Our target is a Fido domain-containing protein from Lentilactobacillus. The site lies along a helix near its C-terminus, together with the loop leading into it and a neighboring stretch of loop and helix.

Here is the target sequence: MNYLTKDDLIEINRLVIAAAQEGTVGVADPHGLETIVQQPSQQFFGREAYPNIWLKAAFLLQKITKKPVFFDGNKRTAFMATAFFLDLNNYSLKVSAQDGQDLVMETTLSADTEEQMVKIALFIKENSTLITR

The binder is an antibody Fv, which starts as: VH: QVQLVQSGAEVKKPGASVKVSCKAFGYLSTNDILHWVRQAPGQGLEWVGWILEELDYIRYAQKFQGRVTMTRDTSISTAYMELSRLRSDDTAVYYCARVEVDGNFGMDSWGQGTMVTVSS VL: DIQMTQSPSSVSASVGDRVTIACQASQYIDDALNWYQQRPGKAPQLLIYKATSLQSGVPSRFSGSGSGTDFTLTINSLQPEDFATYYCQQRQYLPLTFGGGTKLEIK

Numbering runs sequentially along each chain, with binder residues marked heavy or light. Every structure, and every verdict on whether a mutation helps, hurts or preserves binding, is computed rather than measured.

We begin with heavy p.Asp56Phe in CDR-H2, where the aspartate has no lasting contact with the target. This is predicted to weaken binding sharply, and the Fv can no longer be placed reliably. No lost contact explains that, though the aspartate may help shape its loop.

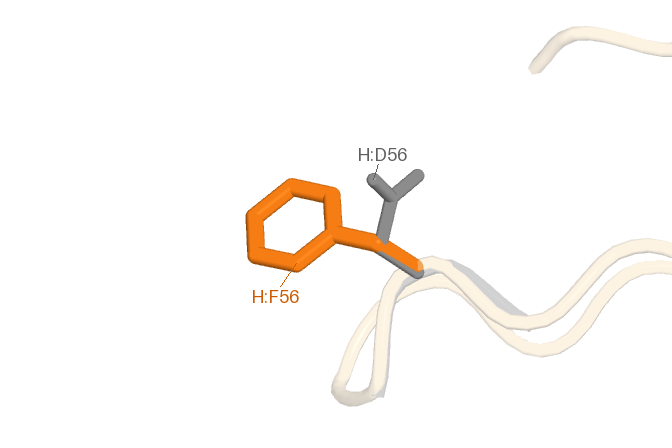
Heavy p.Asp56Phe is shown with the old side chain gray and the new one orange; target residues, blue in other close-ups, are too distant to appear. Here and below, any dashes link polar atoms that lie close in one sampled model; the text counts only contacts that most of the models share.

In CDR-H1, heavy p.Asn31Arg replaces an asparagine resting on target Leu122. The variant outperforms the start in silico and becomes the running best. Arginine keeps that contact and adds a salt bridge to target Glu126, the likely source of the gain. Heavy Leu55 also picks up target Val118 and Ala121.

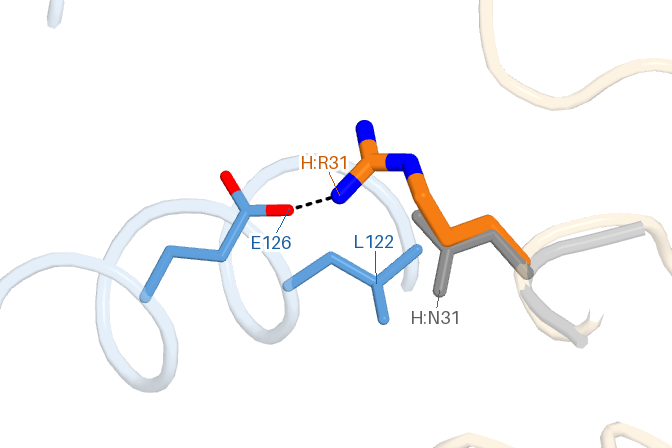
Heavy p.Asn31Arg is shown with target Leu122 and Glu126.

Light p.Ile29Val shortens a CDR-L1 residue that makes no consistent target contact. We expect a stronger binder, so this mutation is carried forward too. Valine makes no steady contact either, but light Asp30 now meets target Ala111, while heavy Leu55 gives up target Val118 and Ala121. The benefit is probably indirect, perhaps through a shift in the loop.

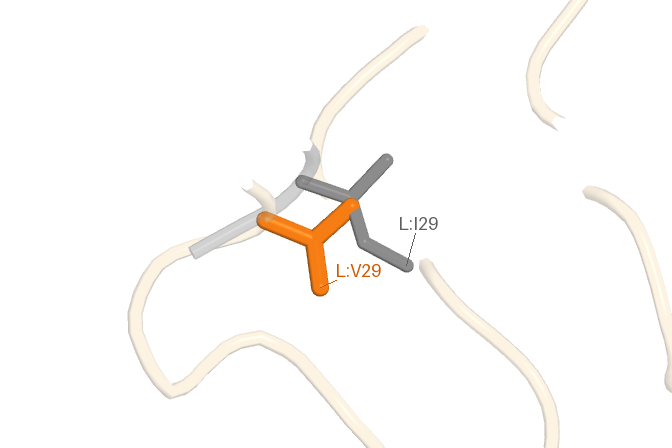
Light p.Ile29Val appears with no target residue near enough to draw.

Heavy p.Arg31Glu reverses the charge of the side chain touching target Leu122 and Glu126. It underperforms the running best in silico by a wide margin. Glutamate still lies against the leucine, but now sits close to another acid, so repulsion has presumably replaced attraction.

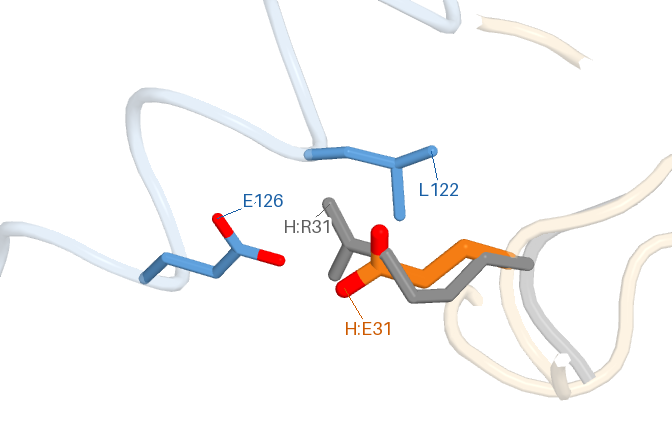
Heavy p.Arg31Glu appears beside target Leu122 and Glu126.

In CDR-L3, light p.Leu94Lys replaces a leucine lying against target Glu114. Predicted binding is essentially unchanged, and leucine stays. Lysine forms salt bridges with target Glu114 and Glu115, and heavy Trp50 gains contact with target Val118. Why no gain? Lost packing and the cost of stripping water from the charges may cancel the attraction.

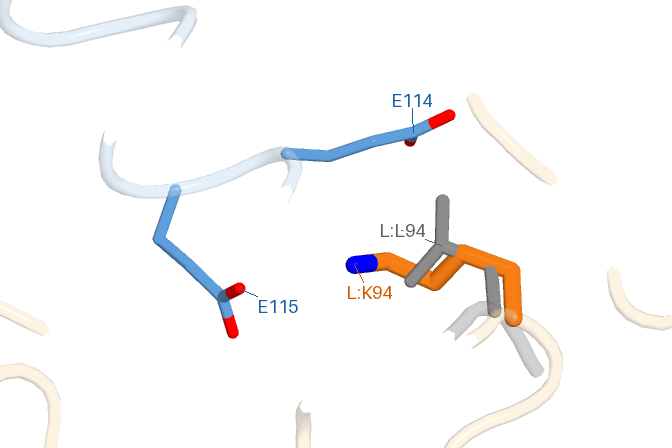
Light p.Leu94Lys is drawn with target Glu114 and Glu115.

Light p.Ala32Gly removes a CDR-L1 methyl group that only grazes target Ala111 and Thr113. The variant is expected to be a much weaker binder. Glycine keeps no regular contact, and light Asp30 loses target Ala111. Those are small losses for so large an effect, suggesting that glycine's flexibility also unsettles the loop.

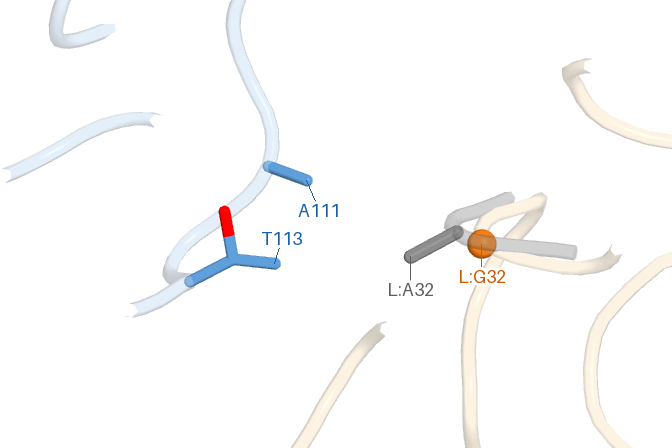
Light p.Ala32Gly is shown with target Ala111 and Thr113.

In CDR-H3, heavy p.Phe105Tyr adds a hydroxyl to a ring nestled against target Glu115, Gln116 and Lys119. The mutation is predicted to weaken binding. Tyrosine stays on Glu115 and hydrogen-bonds to Gln116, but loses the packing against Gln116 and Lys119. The new bond apparently does not repay that loss.

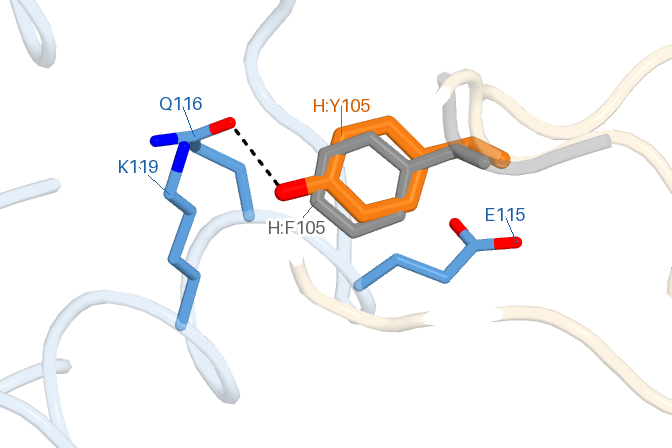
Heavy p.Phe105Tyr appears with target Glu115, Gln116 and Lys119.

In the same loop, heavy p.Val99Arg replaces a valine that just brushes target Glu115. In silico it underperforms severely, and no dependable binding arrangement emerges. We therefore have no contacts to interpret, but there may simply be no room for arginine, even with an acid nearby.

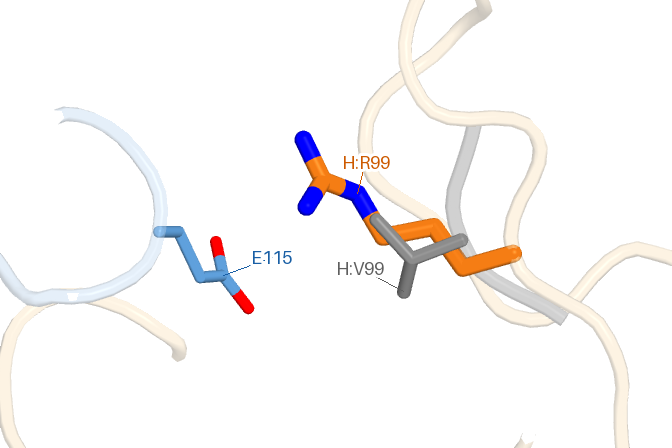
Heavy p.Val99Arg is drawn with target Glu115.

Heavy p.Leu34Met changes a CDR-H1 residue with no sustained target contact. Computed binding stays about level, so we keep leucine. Methionine does not engage the target either, and one hydrophobic side chain probably stands in for the other within the antibody.

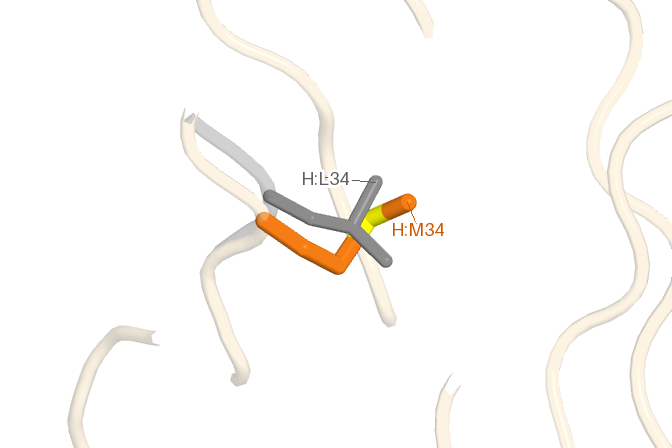
Heavy p.Leu34Met is shown without target residues, none being close enough.

Light p.Leu94Tyr puts an aromatic ring where leucine meets target Glu114. Here we expect a weaker binder. Tyrosine touches the same glutamate, and heavy Trp50 gains target Val118, so the contacts do not explain the decline. Since flexible lysine is tolerated, the rigid ring may fit awkwardly.

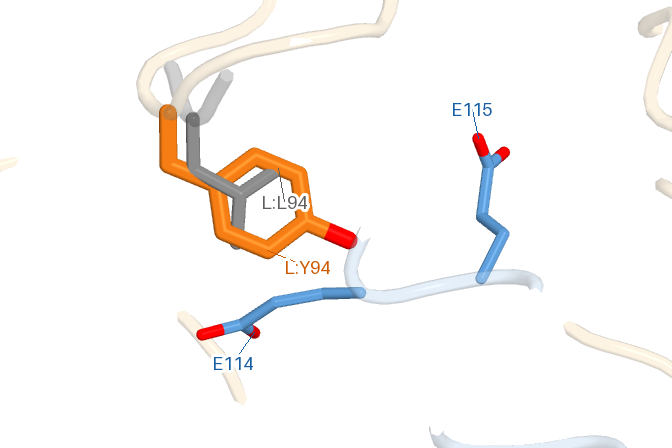
Light p.Leu94Tyr appears beside target Glu114 and Glu115.

Also in CDR-L3, light p.Arg91Thr replaces an arginine that hydrogen-bonds to target Thr113 and lies against target Glu115, forming a salt bridge with it. This variant underperforms the running best in silico. Threonine makes only glancing contact with either residue, presumably because it is too short, and it has no charge to offer.

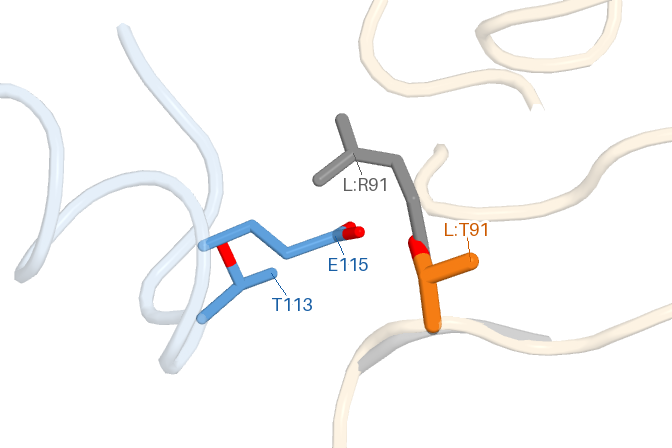
Light p.Arg91Thr is shown with target Thr113 and Glu115.

Heavy p.Arg31Trp exchanges the arginine on target Leu122 and Glu126 for a large aromatic residue. Binding is predicted to weaken greatly. Tryptophan presses against both but cannot form the salt bridge, which suggests that covering this patch is no substitute for matching its charge.

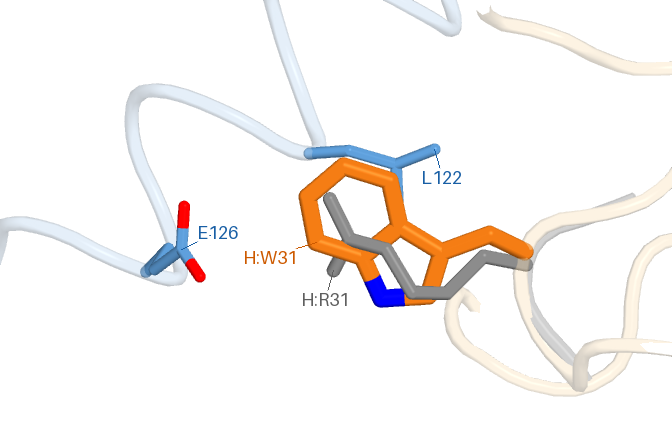
Heavy p.Arg31Trp is drawn with target Leu122 and Glu126.

Light p.Arg91Lys swaps one base for another where arginine engages target Thr113 and Glu115. The result is expected to be a weaker binder. Lysine retains the salt bridge but loses the packing and the hydrogen bond. Taken with threonine, this suggests that arginine's reach and flat, hydrogen-bonding tip matter beyond its charge.

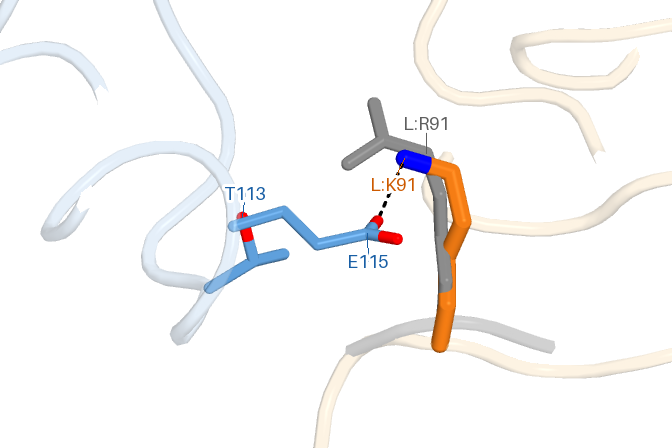
Light p.Arg91Lys appears with target Thr113 and Glu115.

Heavy p.Arg31Asn puts the starting residue back in place of the arginine contacting target Leu122 and Glu126. It underperforms in silico. Asparagine keeps only the leucine contact, again pointing to the salt bridge as arginine's advantage.

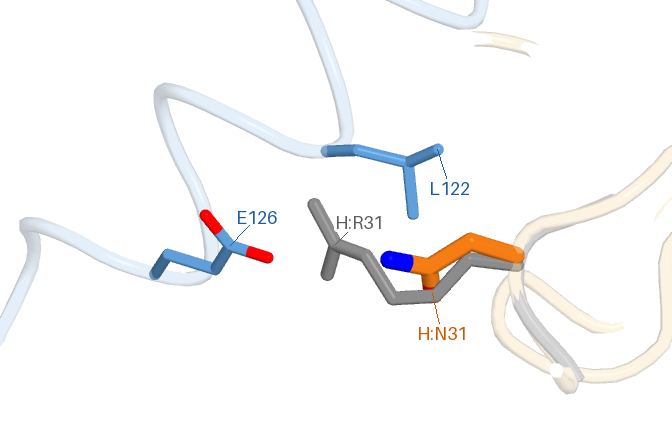
Heavy p.Arg31Asn is shown beside target Leu122 and Glu126.

In CDR-H2, heavy p.Leu52Val shortens a side chain resting on target Val118. This is predicted to strengthen binding, and the variant becomes the running best. Valine holds that contact, heavy Ile33 and Leu55 join it on target Val118, and heavy Leu55 also regains target Ala121 while leaving target Leu55. The smaller residue may let its neighbors settle closer to the helix.

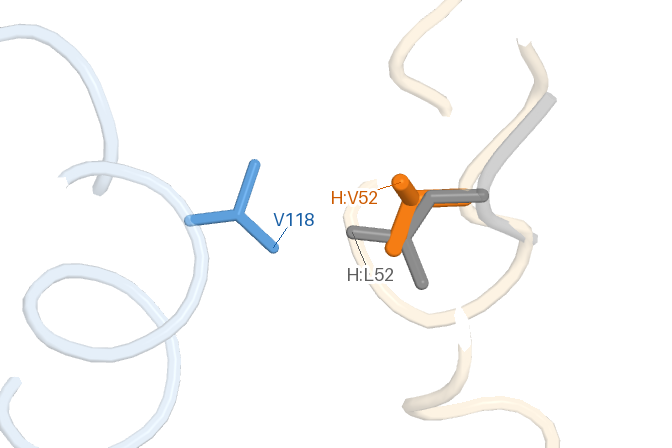
Heavy p.Leu52Val is drawn with target Val118.

Heavy p.Leu55His alters the CDR-H2 leucine that now touches target Trp54, Val118, Ala121 and Leu122 and makes a backbone hydrogen bond with target Asn52. We expect a far weaker binder. Histidine keeps the bond but packs only against target Leu55 and Ala121. Heavy Ile33 loses target Val118, while heavy Arg59 gains a hydrogen bond to the backbone of target Ala49. A polar ring seems poorly suited to this greasy patch.

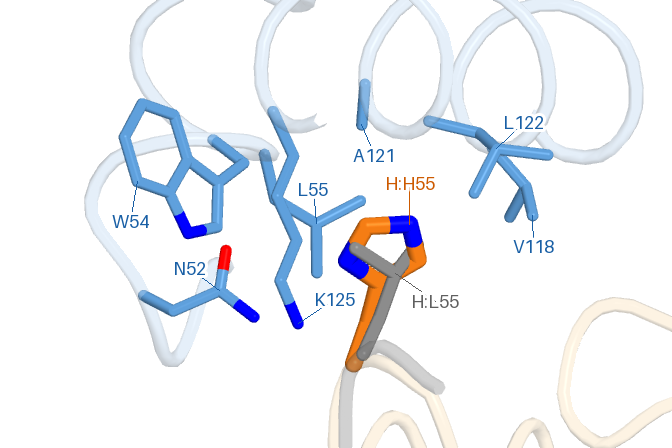
Heavy p.Leu55His appears among target residues including Trp54, Leu55, Val118, Ala121 and Leu122.

Heavy p.Leu55Phe replaces that same leucine, on target Trp54, Val118, Ala121 and Leu122, with a nonpolar ring. The variant underperforms the running best in silico. Phenylalanine keeps the backbone bond and contacts target Asn52, Leu55, Ala121 and Leu122, but misses Trp54 and Val118, and heavy Ile33 again loses target Val118. The penalty is milder than with histidine, suggesting that both hydrophobicity and shape count.

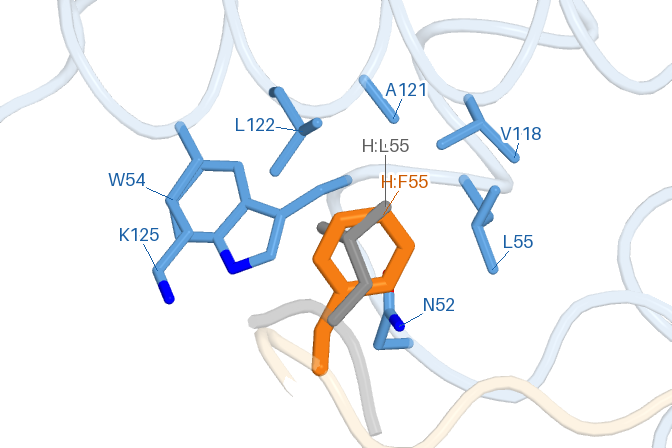
Heavy p.Leu55Phe appears among target residues including Asn52, Trp54, Leu55, Val118, Ala121 and Leu122.

The best design overall, then, carries heavy p.Asn31Arg + heavy p.Leu52Val + light p.Ile29Val. Its interface is modelled with confidence, and it is expected to be a much stronger binder than the start.

Here is its sequence: VH: QVQLVQSGAEVKKPGASVKVSCKAFGYLSTRDILHWVRQAPGQGLEWVGWIVEELDYIRYAQKFQGRVTMTRDTSISTAYMELSRLRSDDTAVYYCARVEVDGNFGMDSWGQGTMVTVSS VL: DIQMTQSPSSVSASVGDRVTIACQASQYVDDALNWYQQRPGKAPQLLIYKATSLQSGVPSRFSGSGSGTDFTLTINSLQPEDFATYYCQQRQYLPLTFGGGTKLEIK

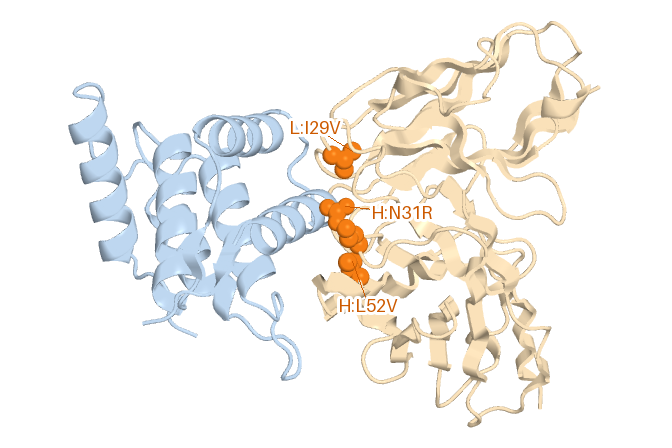
The final complex shows the target in pale blue and the binder in pale orange, with side chains that differ from the start as orange spheres.

So what does this target want? On its hydrophobic patch of Trp54, Val118, Ala121 and Leu122, the predictions favor branched aliphatic side chains: valine at heavy 52 and leucine at heavy 55, alongside heavy Ile33 and Val101. At its acids, they favor arginine at heavy 31 for target Glu126 and at light 91 for target Glu115, with phenylalanine at heavy 105 packing nearby. Heavy Trp50, Tyr57 and Arg59 meet target Glu114, and heavy Glu54 pairs with target Lys125, though no variant tests those four. In the light chain, valine is preferred at 29 and alanine at 32, while 94 accepts leucine or lysine.

The predictions argue against rings at heavy 55 or light 94, an acidic or neutral residue at heavy 31, and a shorter side chain at light 91. They also warn against phenylalanine at heavy 56, arginine at heavy 99 and glycine at light 32, all positions with little or no target contact. In these models, a new polar contact seems to pay when the packing already there survives.